# Mutating a minibinder against a BrnT family toxin

The target was a bacterial toxin of the BrnT family, possibly a single domain of the full protein. Its binding site spanned strands, helices and loops, and included basic, aromatic and acidic patches.

Target sequence: MFKFEWDDQKAASNLRKHGVSFDEAVSVFGDAMALTFADTDHTEVEDRSRTYGMSNKARLLVVIHTERRNGTRIISARKATRYEKGIYKNG

The starting design was a 64-residue minibinder with two helices.

Starting sequence: GNPNGIFTPEQEERLNQYAKAFFYYQRQYFIAKAAGDKEAARKAKAQIRKVSKEWSAYEEELSQ

Backbone model:
């Protein structure tokens, strides 16, 4: 079973500073058109990935996450910039 | 802080510069891999890692 996890204090901070809850960030992974870019070729367990996707509030987000054996750990989430919207649309 | 999720023009430009560099080296990596150029692929991957570290550090600074 696939799970999402995060640090609760980081989630609260992210909401205050970026206006994005981690619950909304999780909804990005339901976007069939989401694009995921790894920092590396995934040779390290703690390598981060970046996922661009539409949230359940109809906002394009960038979700920074790592992969665990039992799920995905959310590190941070923010709205995509105007330039980054082009990446999503053209990808 | 950015309570409305809106970046200042300077913050947005800096985020964009990291994104541009990251995707530039991603393209260089795949071009090198397709050409069988292992040295160019290695160099591009090193640049991806460097940019990604700096990008992540900046994003963490913004979340403070």
């Amino acid at each position: 079973m696939f799970k999402f996890e995060w640090d609760d204090q980081k989630a609260a901070s992210n909401l205050r500073k970026h206006g994005v809850s981690f619950d909304e960030a999780v909804s990005v992974f339901g976007d069939a058109m989401a694009l995921t870019f790894a920092d590396t070729d995934h040779t390290e367990v703690e390598d981060r990935s970046r996922t661009y996707g539409m949230s359940n509030k109809a906002r394009l987000l960038v979700v920074i996450h790592t992969e665990r054996r039992n799920g995905t750990r959310i590190i941070s989430a923010r709205k995509a910039t105007r330039y980054e919207k082009g990446i999503y649309k053209n990808g | 802080g950015n309570p409305n999720g809106i970046f200042t023009p300077e913050q947005e430009e800096r985020l964009n510069q990291y994104a541009k560099a990251f995707f530039y080296y991603q393209r260089q990596y795949f071009i090198a891999k397709a050409a069988g150029d292992k040295e160019a692929a290695r160099k591009a991957k090193a640049q991806i890692r460097k940019v990604s570290k700096e990008w992540s550090a900046y994003e963490e600074e913004l979340s403070q």

All structures and binding outcomes described here came from computation, and none was measured.

At the start, the binder's first helix ran past target Thr81, Tyr83 and Phe37. Its second helix reached from target Asp41, across target Arg50 and Arg78, to the target helix bearing Lys10 and His18. Each trial mutated the running best, initially the starting design, and was compared with it.

## 1. Phe22Tyr and Lys45Arg

The pair Phe22Tyr and Lys45Arg came out ahead in the prediction and was carried forward. In the binder's first helix, Tyr22 still rested on target Phe37, while its added hydroxyl allowed a hydrogen bond to target Asp39 in place of simple packing. In the second helix, Arg45 kept the salt bridge to target Asp41 and also lay against target Thr40. Both mutations plausibly suited this acidic loop, but their effects were not separated.

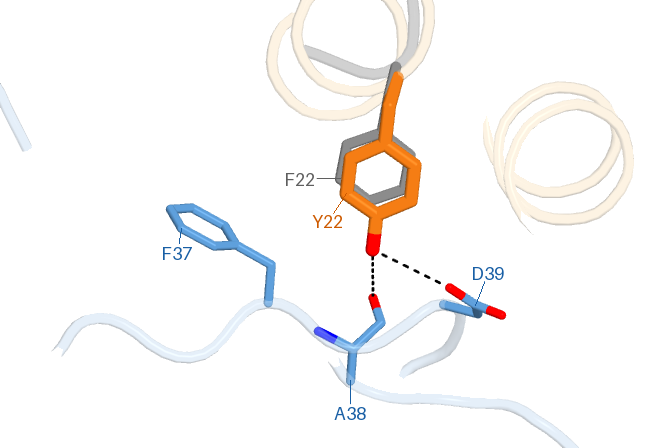
Phe22Tyr beside target Phe37, Ala38 and Asp39, with the old side chain gray, the new one orange and target residues blue. Throughout, dashed lines are the polar contacts of just the one model drawn; the text follows the consensus of the predictions, so the two can differ.

## 2. Trp55Asp and Ser63His

Together, Trp55Asp and Ser63His were predicted to be strongly deleterious. In the binder's second helix, Trp55 had leaned on target Arg50, and Ser63 on target His18. The variant could not be placed reliably, leaving its contacts unknown. Aspartate complements arginine in charge, but perhaps could not replace the broad face of tryptophan.

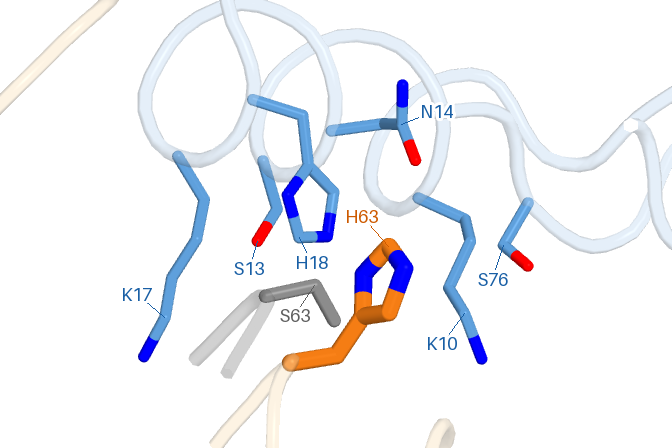
Ser63His among target Lys10, Ser13, Asn14, Lys17 and His18.

## 3. Glu12Tyr and Glu59Trp

With Glu12Tyr and Glu59Trp, the design came out far behind in the prediction. Binder Glu12, in the first helix, had touched target Thr81 and hydrogen-bonded to the backbone of target Arg82. Binder Glu59, in the second, had formed salt bridges with target Arg50 and Arg78. No dependable complex emerged, possibly because a bulky, neutral ring could not supply that charge pairing.

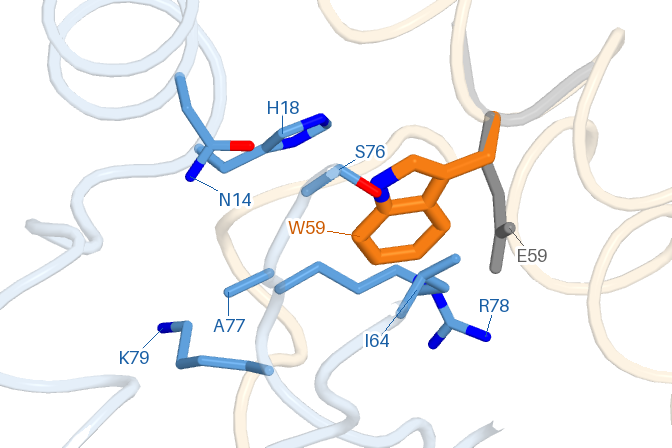
Glu59Trp, overlaid on the earlier design's pose, near target His18, Ile64 and Arg78.

## 4. Asn4Glu, Phe23Gln and Trp55Asn

Combining Asn4Glu, Phe23Gln and Trp55Asn was predicted to be highly deleterious. The backbone of binder Asn4, in the opening loop, had hydrogen-bonded to target Lys79. Binder Phe23 had nestled against target Phe37, Tyr52 and Ile87, and binder Trp55 against target Arg50. The variant's placement was uncertain, but exchanging aromatic rings for smaller amides probably removed useful packing.

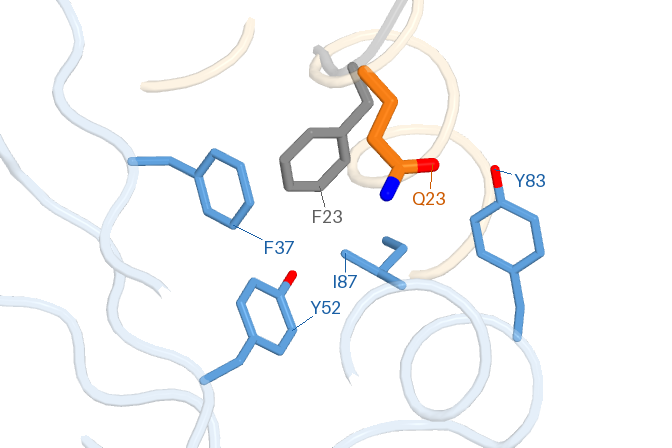
Phe23Gln, overlaid on the earlier design's pose, with target Phe37, Tyr52, Tyr83 and Ile87.

## 5. Phe7Ile, Arg45Ser and Glu59Tyr

The prediction put the variant with Phe7Ile, Arg45Ser and Glu59Tyr far behind, without a trustworthy binding geometry. Binder loop residue Phe7 had rested on target Arg78, while binder Arg45 and Glu59 had paired with opposite charges on the target. Losing those salt bridges was a plausible cause, although the smaller side chain at position 7 may also have mattered.

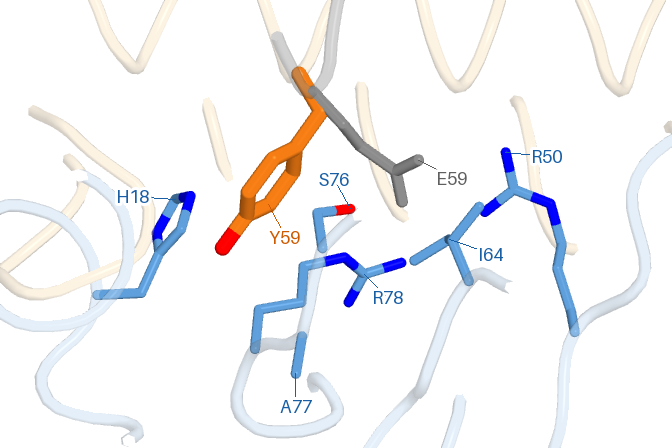
Glu59Tyr, overlaid on the earlier design's pose, near target Arg50, Ile64 and Arg78.

## 6. Pro3Ser, Asn16Ser and Ser63Thr

As a set, Pro3Ser, Asn16Ser and Ser63Thr were predicted to be beneficial, and all entered the running best. Binder loop position 3 only grazed the target with either residue. In the first helix, Ser16 preserved asparagine's hydrogen bond to target Thr81 and its contact with target Tyr83.

Where binder Ser63 had simply touched target His18, Thr63 hydrogen-bonded to it, packed against target Ser13 and Asn14, and made a backbone hydrogen bond to that serine. Threonine's extra methyl group may have improved the fit, though this trial could not assign credit.

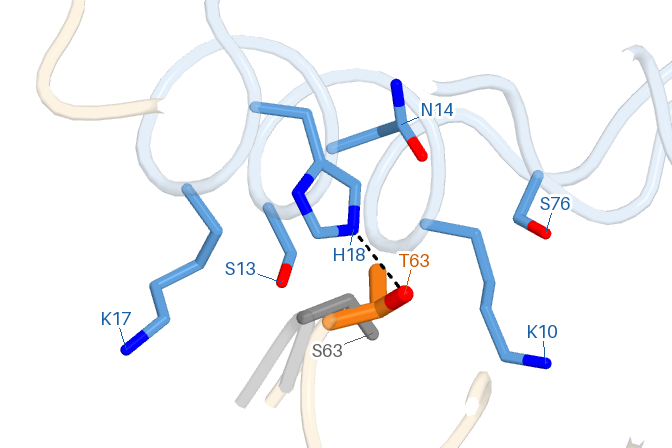
Ser63Thr beside target Ser13, Asn14 and His18.

## 7. Phe7Tyr

On its own, Phe7Tyr came out behind in the prediction. The binder's ring stayed on target Arg78 but traded target His18 for Thr81 and gained a hydrogen bond to the backbone of target Lys79. Farther away, binder Gln26 lost its bond to the backbone of target Ala38. The new hydrogen bond apparently did not repay the rearrangement.

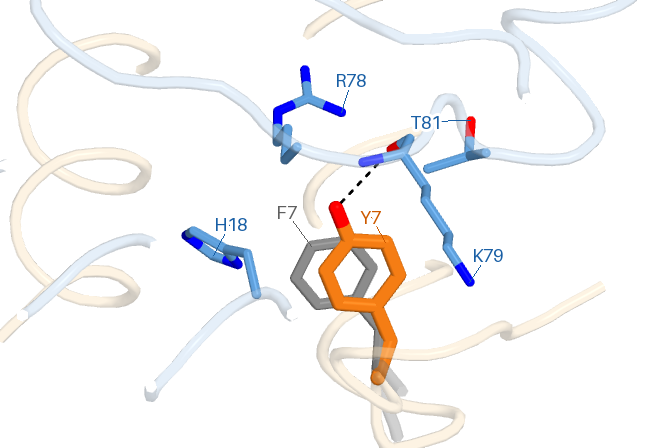
Phe7Tyr with target His18, Arg78, Lys79 and Thr81.

## 8. Gly5Leu, Tyr22Leu and Phe23Gln

The combination of Gly5Leu, Tyr22Leu and Phe23Gln was predicted to be severely deleterious. Binder loop residue Gly5 had made only glancing contact. Binder Tyr22 and Phe23 had both pressed on target Phe37, with the tyrosine also hydrogen-bonding to target Ala38 and Asp39. Removing these neighboring rings may explain why no convincing complex was found.

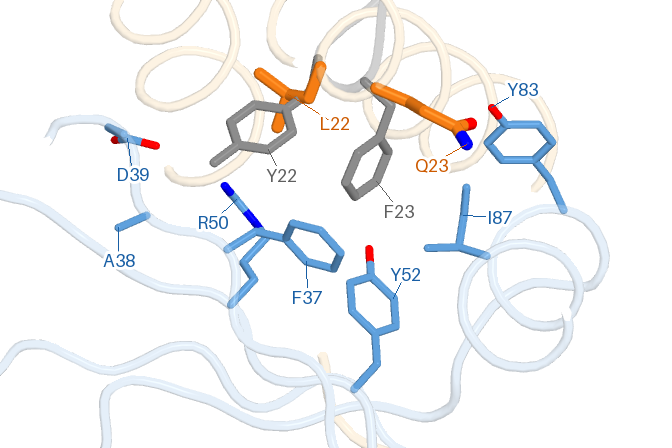
Tyr22Leu and Phe23Gln, overlaid on the earlier design's pose, near target Phe37, Asp39, Tyr52 and Ile87.

## 9. Ser16Asn

Restoring the original residue through Ser16Asn left the design behind in the prediction. Either side chain hydrogen-bonded to target Thr81 and touched target Tyr83, so local contacts did not explain the difference. Elsewhere, binder Ser52 lost its hydrogen bond to target Arg50, and binder Thr63 its contact with target Asn14.

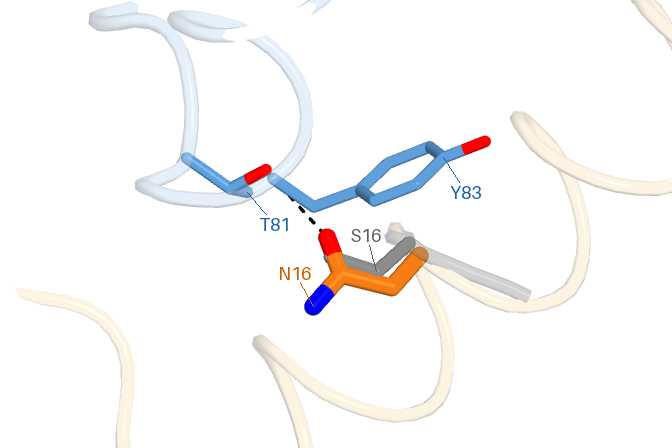
Ser16Asn beside target Thr81 and Tyr83.

## 10. Ser56Trp and Leu62Glu

A variant carrying Ser56Trp and Leu62Glu came out far behind in the prediction. In the binder's second helix, Ser56 had hydrogen-bonded to target Arg50, while Leu62 had just brushed target Lys17 and His18. The new contacts could not be established. Tryptophan may have crowded a space suited to serine, although the added charge could also have contributed.

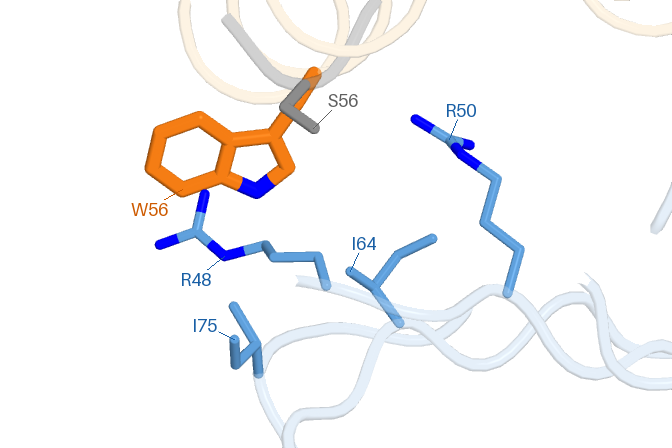
Ser56Trp near target Arg48, Arg50, Ile64 and Ile75.

## 11. Thr63Leu

The single mutation Thr63Leu was predicted to be beneficial and gave the new running best. Binder Leu63 gave up the hydrogen bond to target His18 but kept the backbone bond to target Ser13, and it settled against target Lys10, Asn14, Lys17 and His18. Lysines have long hydrocarbon stems, which probably helped this polar patch accommodate leucine. Binder Arg49 also gained a salt bridge to target Glu46.

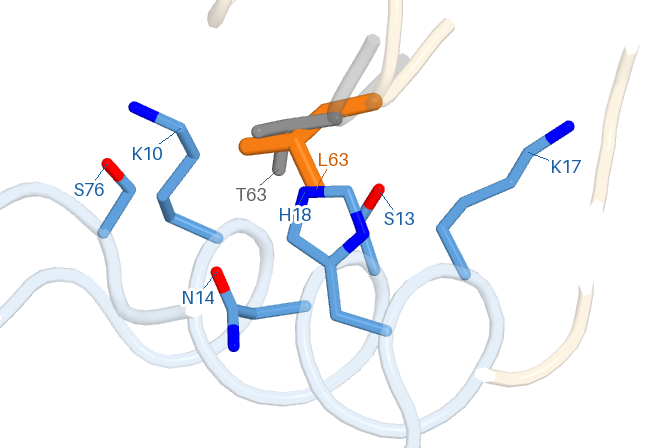
Thr63Leu among target Lys10, Ser13, Asn14, Lys17 and His18.

## 12. Ser16Asn

Repeated with binder Leu63 in place, Ser16Asn was predicted to be neutral, and serine stayed. Contacts with target Thr81 and Tyr83 again persisted, although binder Ala19 lost touch with target Glu84, and binder Arg49 its salt bridge to target Glu46. Compared with trial 9, this suggested that serine's advantage depended on the rest of the design.

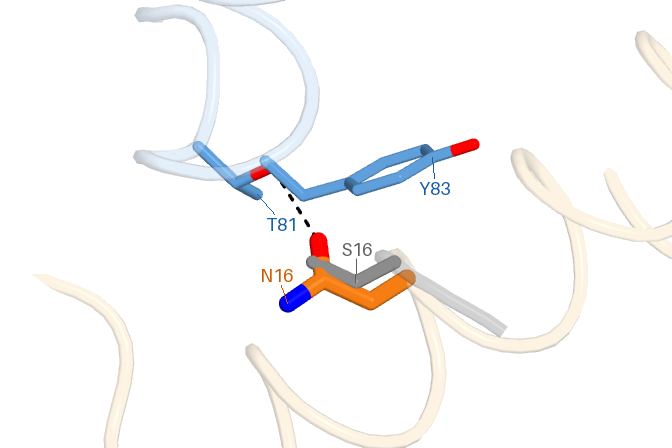
Ser16Asn with target Thr81 and Tyr83.

## 13. Gln26Asp

Gln26Asp came out about level in the prediction and was not kept. In the binder's first helix, glutamine had hydrogen-bonded to the backbone of target Ala38, whereas the shorter aspartate found no lasting partner. Other losses included binder Tyr22's bond to target Asp39, while binder Glu60 gained a salt bridge to target Arg48. The lost contacts seemed either dispensable or compensated.

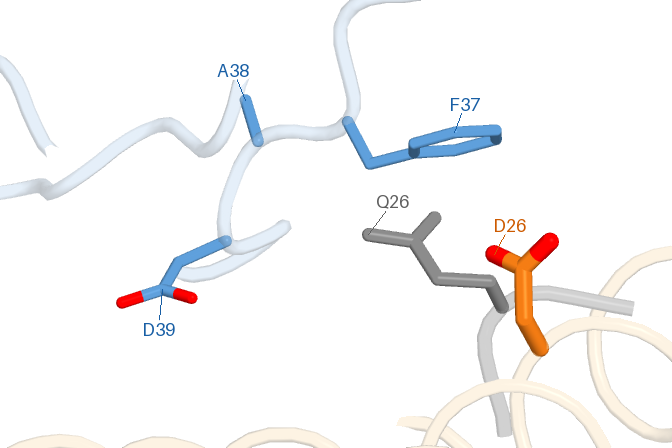
Gln26Asp beside target Phe37, Ala38 and Asp39.

## 14. Lys20Arg and Glu59Pro

Pairing Lys20Arg with Glu59Pro was predicted to be strongly deleterious, and the variant had no reliable placement. Binder Lys20, in the first helix, had lain against target Tyr83, and arginine was a conservative replacement. Proline was the likelier cause, since it removed the charge facing target Arg50 and Arg78 and tends to disrupt helices.

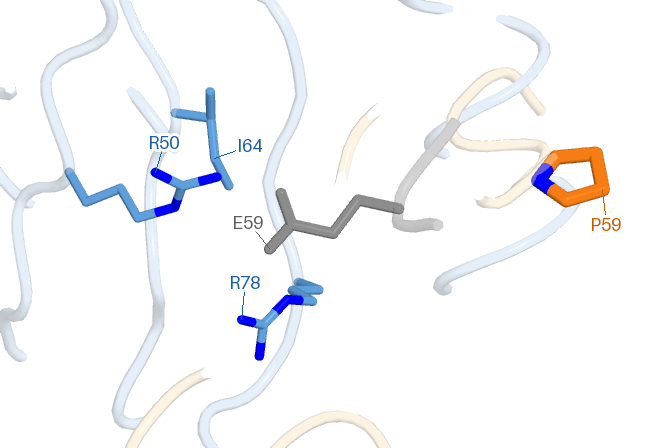
Glu59Pro, overlaid on the earlier design's pose, with target Arg50, Ile64 and Arg78.

## 15. Phe23Ile and Lys33Tyr

Phe23Ile with Lys33Tyr was predicted to be neutral, so the running best stood. Binder Ile23 still reached target Phe37 and Ile87, though no longer Tyr52. Farther along the first helix, Tyr33 made no persistent contact where lysine had formed a salt bridge with target Asp41. A branched hydrophobic residue thus appeared adequate at position 23, at least in this pairing.

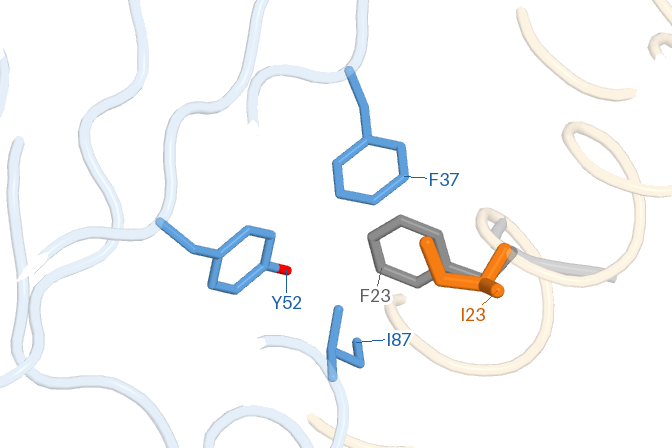
Phe23Ile near target Phe37, Tyr52 and Ile87.

## 16. Leu15His, Ser16Ala and Trp55Lys

With Leu15His, Ser16Ala and Trp55Lys, the design fell far behind in the prediction. Binder Leu15, in the first helix, had packed against target Arg78 and Thr81, and binder Ser16 had hydrogen-bonded to the latter. At binder position 55, lysine put a positive charge where a ring had covered target Arg50. Lost packing and repulsion were plausible causes, but the modelled complex was too uncertain to confirm them.

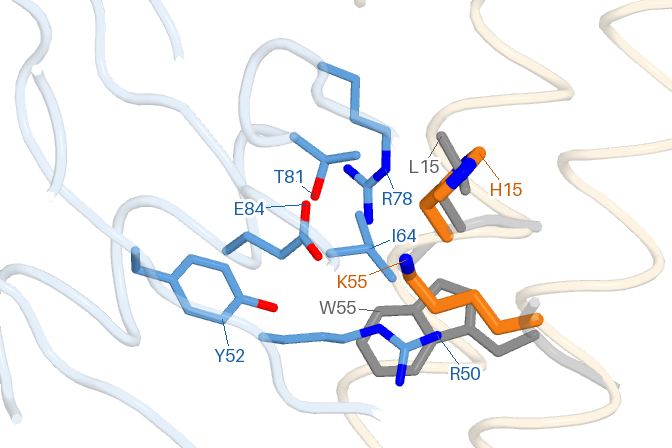
Trp55Lys and Leu15His, overlaid on the earlier design's pose, near target Arg50, Arg78 and Thr81.

## 17. Lys33Phe and Leu63Ser

Lys33Phe and Leu63Ser were jointly predicted to be highly deleterious. Binder Phe33 lost the salt bridge to target Asp41, and binder Arg49 the one to target Glu46. Binder Ser63 hydrogen-bonded to target Lys10 but lacked leucine's packing. Because trial 15 had tolerated an aromatic residue at position 33 and the same salt bridge losses, position 63 was the more probable cause.

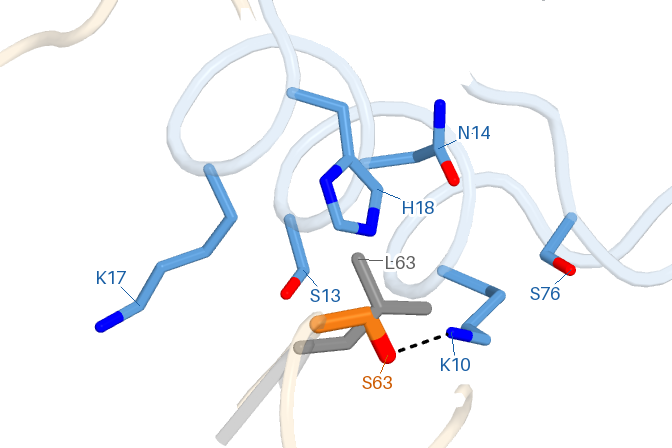
Leu63Ser among target Lys10, Ser13, Asn14, Lys17 and His18.

## The final design and what the target favored

The design from trial 11 was the overall best and came out far ahead of the start in the prediction, with a confidently modelled interface. It carried Pro3Ser, Asn16Ser, Phe22Tyr, Lys45Arg and Ser63Leu.

Final sequence: GNSNGIFTPEQEERLSQYAKAYFYYQRQYFIAKAAGDKEAARKARAQIRKVSKEWSAYEEELLQ

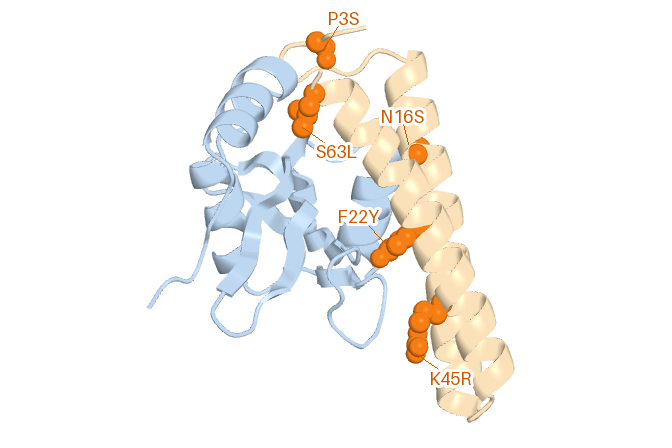
The final complex, with the target pale blue, the binder pale orange and side chains that differ from the start as orange spheres.

Along the target's basic surface, the predictions favored nonpolar packing together with matching charge. The clearest case was leucine at binder position 63, against the target helix from Lys10 to His18. Phenylalanine was preferred to tyrosine at binder position 7. Binder Trp55 and Glu59 at target Arg50, and binder Leu15 at target Arg78, also appeared to carry the interface, although they were only changed alongside other residues.

Near target Phe37, the predictions favored a hydrophobic residue at binder position 23. Toward the acidic loop, they favored binder Tyr22 and Arg45 as a pair. Serine at binder position 16 matched or beat asparagine, while binder Gln26 and Lys33 seemed replaceable.

The predictions disfavored every variant that removed the acid at binder position 59 or put a polar residue at 23 or 55. Combinations that put tryptophan at 56 or shrank 63 back to serine also fared poorly.